A binder for this site on a nicotinamidase-related amidase had to meet two kinds of chemistry at once. Exposed phenylalanines offered oily surfaces to cover, while a serine-rich loop, an arginine and a glutamate offered polar groups that are costly to take out of water without a new partner. All the structures and binding outcomes described here came from computation, and none was measured.

The target sequence was: MPIRKIDPATALLVIDFQEGTRRFVGMVGPQVYSAAALLARAFRKRGLPVVLIITEGGRMGRTDSSPEGSDFVFPPEAQQPVPEIEQADSDIVIRRGAWGAFSGSDLQTLLLGKGVTQVVLCGTAASVGVESTARQAYDLGLNVTIALDAVSDFNPAAKSCSQANIYPLLAETGSAIEIIGGLDQP

The starting design, a helical minibinder of 64 residues, was: MKTILEQFMEFFGLTEEEVKKMSESELRYMFKFFRAYNEEVDEDLDAEEAWKEMKKERRELKKK

In silico complex, binder last:
């Protein structure tokens, strides 16, 4: 298995693993939530930031699949992190009404304030919020690692496409176990 | 042949009771993603026509 180098000043971003998105995660939920929980425990144990990124929904413009746009706000119960992530008091919650985690949020300011140089991404969806966040982090000059076994997509073909064609341009990829091993490297 | 609503429910694993209780705005939000994946299932209807048809089917479901 390849050894992944993880920066000492790294943070875990858990993207949109919340009650309101369970239906989009679907049958792979037990596996991807478990892998994300493993990462979160490893980061907390080492005093590294765990940031729970929550979508509020929000107003979205017109598209071919939604010609009049969308104006949906998740109710409070749907914005709760899934209990599988085992949210701790040390975890930071960032809410936004966009796909990318940096859009309309305090995430960049938070990471800069902590001296973070790298983000590890998990969550849903691979081709949507995860990819948008990876693109934003890359543009900001952060090193990006994506935990492939802790990422889901409602469209499996979309995940395969992102993983094969986009992620290699933006990030390094690996399993949760490989990434945790990288946290222990000098 | 499955209705659009039946396909939507199957796609997200929703029961009839769950879909009847959803707000129209949440239904619209989820429909965007359903339609993007399942556009070819009903080639004769564009996204807005398919949405209107699904809303009609949901109204009929609520009358039961």
């Amino acid at each position: 298995m390849p050894i992944r180098k993880i920066d000492p000043a790294t943070a875990l971003l858990v993207i949109d693993f919340q009650e309101g998105t369970r239906r989009f995660v679907g049958m792979v939920g037990p596996q991807v939530y478990s892998a994300a929980a493993l990462l979160a425990r490893a980061f907390r144990k080492r005093g590294l930031p765990v940031v729970l990124i929550i979508t509020e929904g929000g107003r979205m413009g017109r598209t071919d699949s939604s010609p009049e746009g969308s104006d949906f706000v998740f109710p409070p119960e749907a914005q709760q992190p899934v209990p599988e992530i085992e949210q701790a008091d040390s975890d930071i919650v960032i809410r936004r009404g966009a796909w990318g985690a940096f859009s309309g949020s305090d995430l960049q300011t938070l990471l800069l304030g902590k001296g973070v140089t790298q983000v590890v991404l998990c969550g849903t969806a691979a081709s949507v919020g995860v990819e948008s966040t990876a693109r934003q982090a890359y543009d900001l000059g952060l090193n990006v690692t994506i935990a492939l076994d802790a990422v889901s997509d409602f469209n499996p073909a979309a995940k395969s496409c992102s993983q094969a064609n986009i992620y290699p341009l933006l990030a390094e990829t690996g399993s949760a176990i490989e990434i945790i091993g990288g946290l222990d490297q000098p | 042949m499955k209705t659009i609503l039946e396909q939507f429910m199957e796609f997200f694993g929703l029961t009839e009771e769950e879909v009847k209780k959803m707000s129209e705005s949440e239904l619209r939000y989820m429909f965007k993603f359903f339609r993007a994946y399942n556009e070819e299932v009903d080639e004769d209807l564009d996204a807005e026509e398919a949405w209107k048809e699904m809303k009609k089917e949901r109204r009929e479901l609520k009358k039961k």

The binder's third helix supplied most of the starting interface, resting against the target's Phe24, Phe72, Phe74 and Phe154 and the loop around Ser65. The first two helices and their connecting loop flanked target Arg23, and the fourth lay beside target Pro67 and Glu68. Each new design was made from, and compared with, the best so far, called the working design. Substituted residues always belong to the binder.

When Arg28 to Tyr, Tyr29 to Phe, Phe33 to Met and Arg35 to Ala were introduced, the predicted complex was weaker, and its pose was uncertain. All four sat on the third helix. Arg28 had formed a salt bridge with target Glu68, which neutral tyrosine cannot do, and Arg35 had leaned on target Ser65. Tyr29 had touched the target's Phe24, Phe72 and Phe74, and Phe33 its Phe24 and Phe154. With charge and packing altered together, no single cause could be assigned.

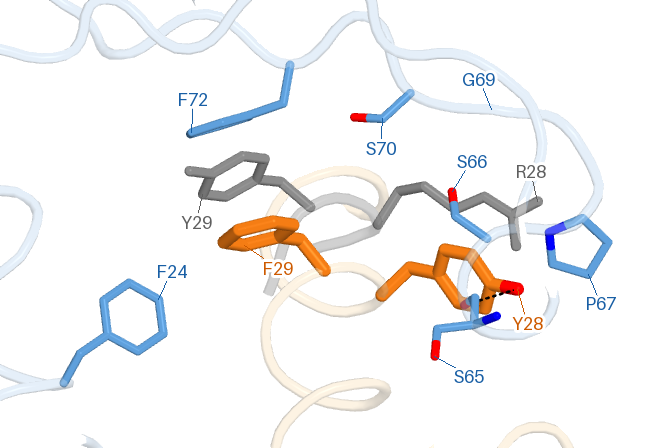
Tyr29 to Phe and Arg28 to Tyr near target Phe24, Ser65 and Phe72, with old side chains gray, new ones orange and target residues blue. Each close-up shows one of several predicted models, with close polar atoms joined by dashes; the text counts only contacts that most of the models share.

Once Phe12 to Asp and Glu26 to Asp were made, the modelled interaction was undermined, with no reliable placement of the binder. Phe12, on the first helix, had covered target Arg23 and Phe24, and Glu26 had rested on target Phe72. Aspartate is short and charged, so it probably offered too little nonpolar surface for these rings.

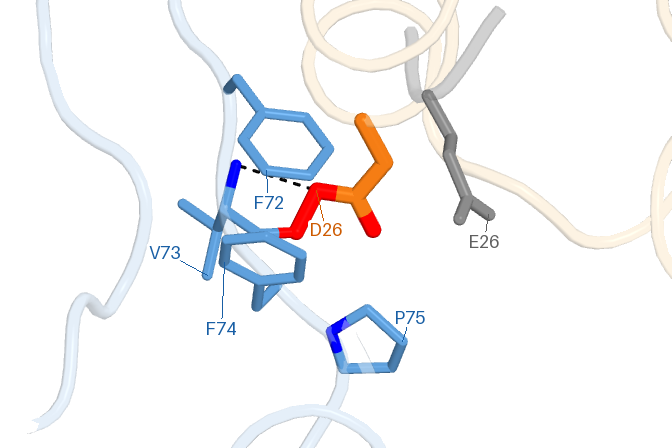
Glu26 to Asp beside target Phe72 and Phe74.

Our model estimated that Phe12 to Trp and Glu48 to Ser greatly boosted binding. The larger ring of Trp12 kept target Phe24 and, in place of Arg23, reached Phe154. On the fourth helix, Glu48 had sat close to target Glu68, negative against negative, whereas Ser48 hydrogen-bonded to that residue's backbone. Broader aromatic packing and relief of repulsion were both plausible contributors, and this became the working design.

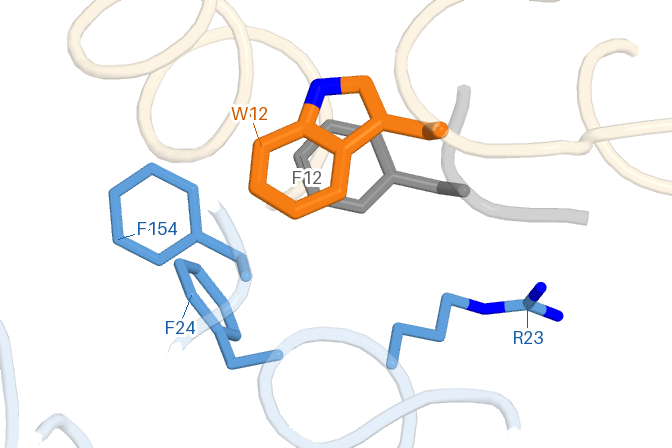
Phe12 to Trp among target Arg23, Phe24 and Phe154.

Met9 to Ile and Lys32 to His, applied to this binder, yielded a looser predicted binder. Position 9 made no lasting target contact with either side chain. Lys32, however, had reached from the third helix into the target's loop, hydrogen-bonding to Thr63, Ser66 and the backbone of Met60. Histidine gave up those bonds for a new one to target Ser65, suggesting that a short ring served this loop less well than a flexible amine.

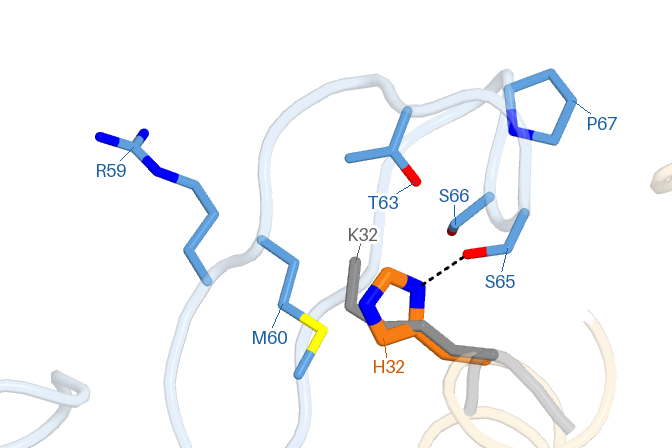
Lys32 to His beside target Met60, Thr63, Ser65 and Ser66.

Introduced into the working design, Glu26 to Gly and Phe33 to Tyr produced a large loss in computed binding. Gly26 scarcely reached target Phe72, and glycine also tends to destabilize helices. Tyr33 kept the packing on target Phe24 and Phe154 and added a hydrogen bond to Trp99. That bond may have been outweighed by the glycine, or by the cost of burying a hydroxyl.

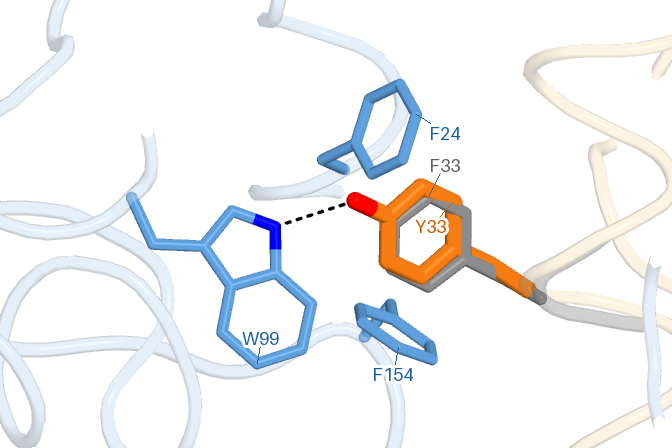
Phe33 to Tyr among target Phe24, Trp99 and Phe154.

The binder bearing Ser25 to Phe and Phe33 to Leu was predicted to engage the target far less tightly than the working design, and its position could not be trusted. Ser25 had lain against target Phe72, where a ring may have been too bulky. Leucine kept position 33 hydrophobic but lacked the flat face that had met target Phe24 and Phe154.

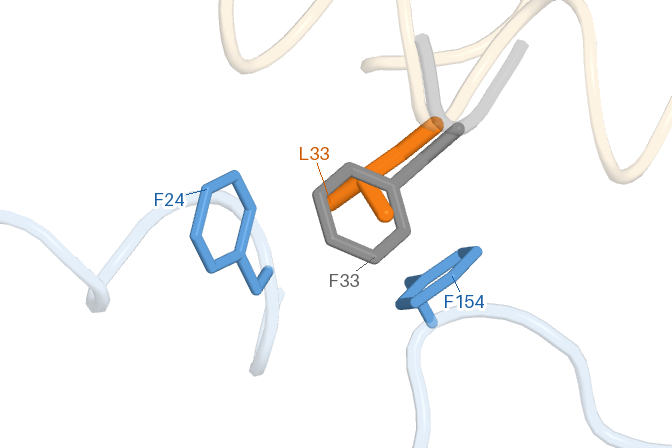
Phe33 to Leu with target Phe24 and Phe154.

With Phe33 to Gly and Arg35 to Ser, the computed complex was much weaker and had no dependable geometry. Glycine removed the entire ring that had met target Phe24 and Phe154, and serine shortened the side chain lying on target Ser65. Both probably left surface uncovered.

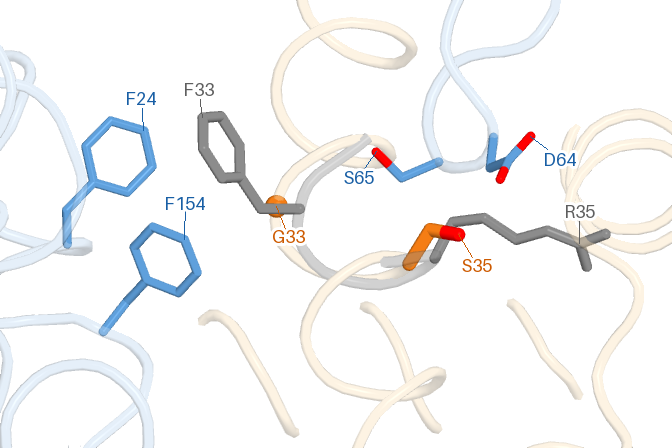
Phe33 to Gly and Arg35 to Ser near target Phe24, Ser65 and Phe154.

Once Met30 to Leu and Lys32 to Phe were made, the predicted interaction was severely undermined, leaving the pose in doubt. Met30, on the third helix, had packed against target Arg23 and Phe24, a fit that branched leucine might not reproduce. Phenylalanine could supply none of lysine's side-chain hydrogen bonds to the target's loop.

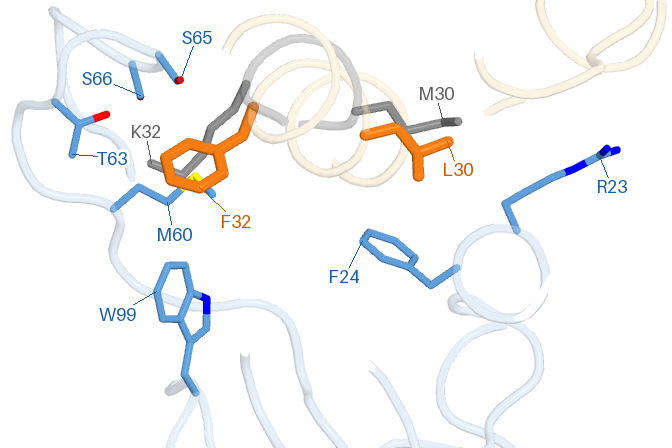
Lys32 to Phe and Met30 to Leu near target Arg23, Phe24, Thr63 and Ser66.

Our model estimated that Glu18 to Trp and Phe33 to His sharply diminished binding, and it could not place the binder with confidence. The first removed the charge behind the second helix's salt bridge to target Arg23. The second put a smaller, more polar ring where phenylalanine had met target Phe24 and Phe154. Either could have been costly.

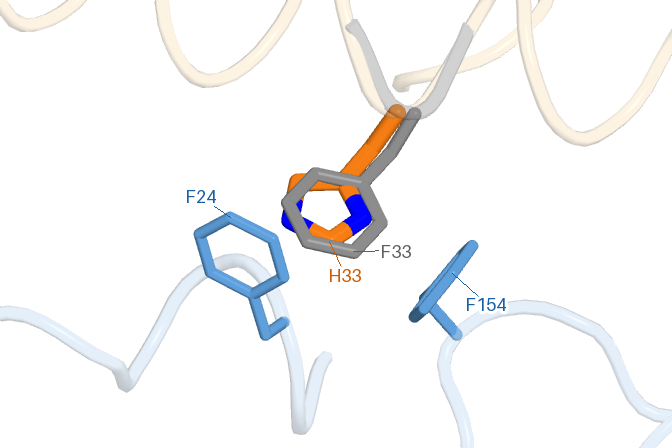
Phe33 to His near target Phe24 and Phe154, with the variant laid onto the earlier design's pose.

Glu26 to Arg and Tyr37 to Gly yielded a far looser binder in the prediction, without a credible pose. Arginine reversed the charge of a residue that had packed on target Phe72. Glycine stripped away the side chain covering target Phe154 and Asn155, and may also have frayed the third helix.

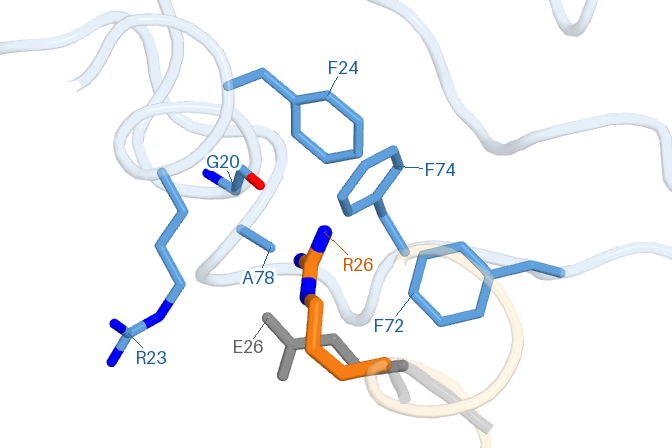
Glu26 to Arg near target Arg23, Phe24 and Phe72, with the variant laid onto the earlier design's pose.

Introduced into the working design, Glu18 to Leu and Lys32 to Leu produced a loss in predicted binding. Leu18 only grazed target Arg23, the former salt-bridge partner. Leu32 kept a backbone hydrogen bond to target Ser65 and packing on Ser66, but lost lysine's other bonds. Binder Ser23 and Ser25 found new contacts along target residues 73 to 75, while Glu26 left target Phe72. The shift apparently did not repay the missing polar interactions.

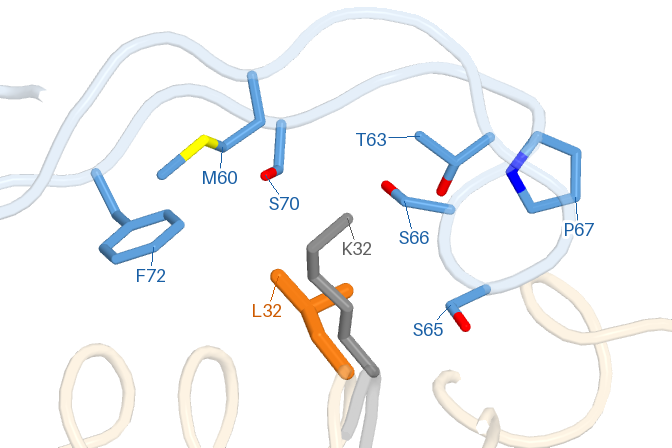
Lys32 to Leu beside target Met60, Thr63, Ser65 and Ser66.

The binder bearing Tyr37 to Ile and Trp51 to Phe engaged the target more tightly in the model, and became the working design. Ile37 still packed on target Phe154 and Asn155, so that contact did not require a ring. On the fourth helix, Phe51 let go of target Pro67, which binder Ser48 now touched, and Lys32 lost its packing on target Met60. These contacts did not clearly explain the gain.

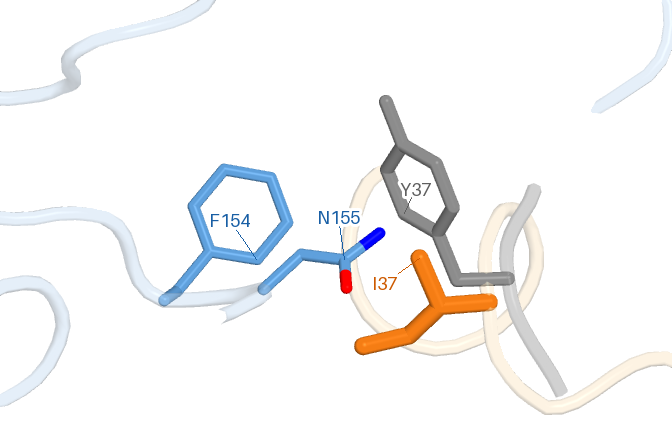
Tyr37 to Ile beside target Phe154 and Asn155.

When Leu14 to Met, Arg28 to Lys, Arg35 to Tyr and Ile37 to Ala were introduced, the predicted complex was tighter, and all four were carried forward. Each kept its partners on the target: Met14, in the binder's first loop, packed on Arg23, Lys28 paired with Glu68, Tyr35 lay on Ser65, and Ala37 met Phe154 and Asn155. Binder Lys32 also packed on target Ser65 again. A subtly better fit was possible, but no one substitution could be credited.

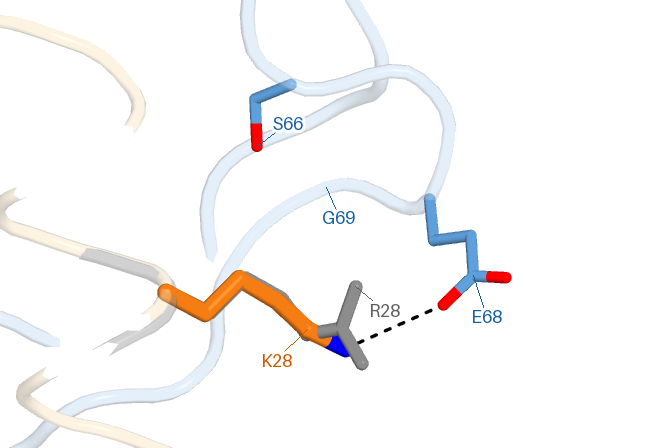
Arg28 to Lys near target Ser66, Glu68 and Gly69.

Once Met30 to Leu, Lys32 to Gln, Ala37 to Phe and Arg58 to Tyr were made, the computed interaction was undermined. Leu30 held target Phe24 but lost Arg23, and Gln32 lacked the backbone hydrogen bond to target Ser65. Phe37 found no new partners, and position 58 stayed clear of the target. Binder Gly13 also lost its backbone bond to target Arg23, and Phe33 a contact it had acquired with target Trp99, suggesting a disturbance across the interface.

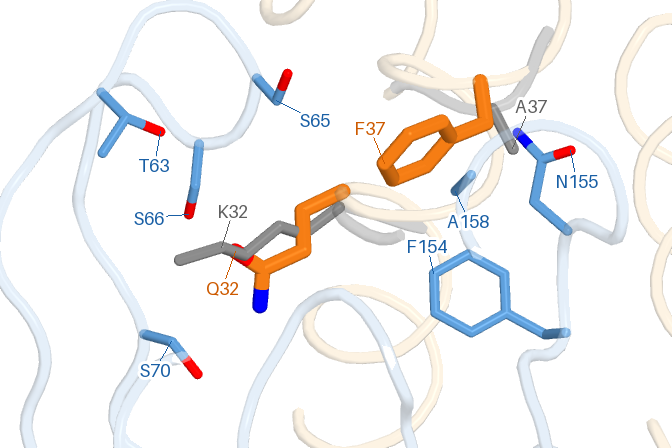
Lys32 to Gln and Ala37 to Phe near target Ser65, Ser66, Phe154 and Asn155.

Our model estimated that Lys32 to Tyr and Ala36 to Val diminished binding. Tyr32 touched more of the target than lysine had, adding Met60, Thr63 and Trp99, while Val36, like alanine, merely brushed target Ser65. Binder Lys28 gained target Ser70, but Phe33 lost target Trp99. Wider contact may not have made up for losing the charged amine or displacing a neighbor.

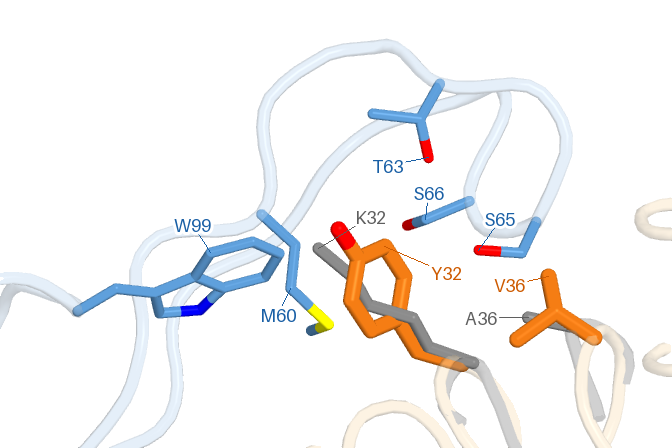
Lys32 to Tyr and Ala36 to Val near target Met60, Thr63, Ser65 and Trp99.

Tyr29 to Ile and Phe31 to Ser, applied to this binder, yielded a much looser predicted binder. Tyr29 had spanned target Phe24, Met60, Phe72 and Phe74, of which isoleucine reached only Phe72. Ser31 gave up a faint contact with target Ser65, and binder Tyr35 lost that residue too. The vacated hydrophobic patch seemed the likeliest cause, although removing Phe31 could also have loosened the binder's own fold.

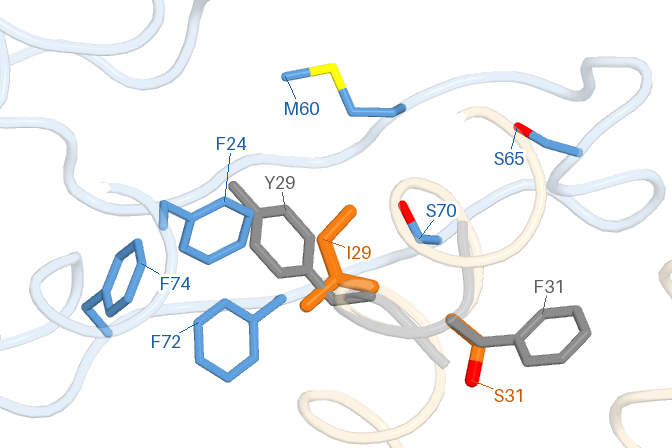
Tyr29 to Ile and Phe31 to Ser near target Phe24, Met60, Ser65, Phe72 and Phe74.

Introduced into the working design, Ala36 to Gly and Ala37 to His produced a loss in modelled binding. Both positions kept their partners, faintly target Ser65 for the first and target Phe154 and Asn155 for the second. Binder Lys32 gained a hydrogen bond to target Thr63, while Ser48 slipped off target Pro67. The contacts explained little, but alanine favors a helix more than either replacement does.

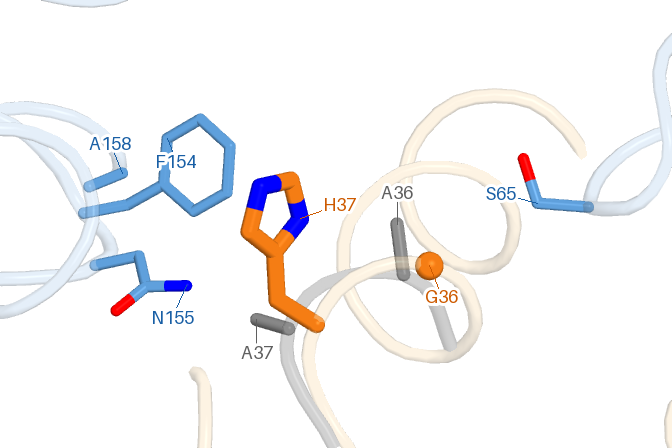
Ala37 to His and Ala36 to Gly near target Ser65, Phe154 and Asn155.

The binder bearing Glu26 to Asn and Phe31 to Ile was expected to engage the target far less tightly, and its pose was unresolved. Asparagine shortened and neutralized the side chain on target Phe72. Phe31 had hardly met target Ser65, so any cost from isoleucine may have arisen within the binder.

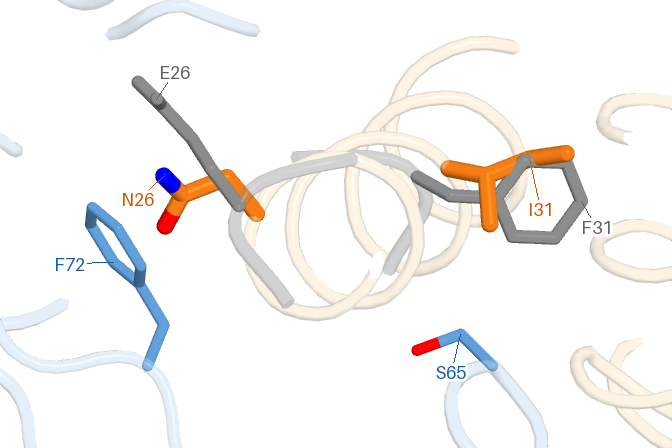
Glu26 to Asn and Phe31 to Ile near target Ser65 and Phe72, with the variant laid onto the earlier design's pose.

The best design overall therefore carried Trp12, Met14, Lys28, Tyr35, Ala37, Ser48 and Phe51. It had a confidently modelled interface and was predicted to bind far better than the starting design.

Its sequence was: MKTILEQFMEFWGMTEEEVKKMSESELKYMFKFFYAANEEVDEDLDASEAFKEMKKERRELKKK

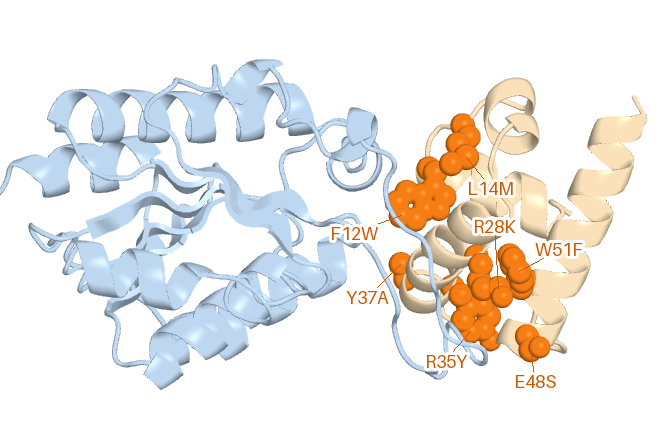
The whole final complex, with the target pale blue, the binder pale orange and side chains that differ from the start as orange spheres.

The predictions favored aromatic side chains over the target's phenylalanines: Trp12 and Phe33 on target Phe24 and Phe154, and Tyr29 across target Phe24, Met60, Phe72 and Phe74. Around these, they favored Met30 and Glu18 at target Arg23, Glu26 on target Phe72, and a positive residue at 28 facing target Glu68. Lys32 suited the target's serine-rich loop, and alanine was enough at position 37.

The predictions argued against an acid at 48 near target Glu68, glycine in the third helix, and smaller side chains on the aromatic patch. Every design that replaced Glu26, Lys32 or Phe33 fared worse, even when it added contacts. Because substitutions always came in groups, these preferences remained inferences about each position.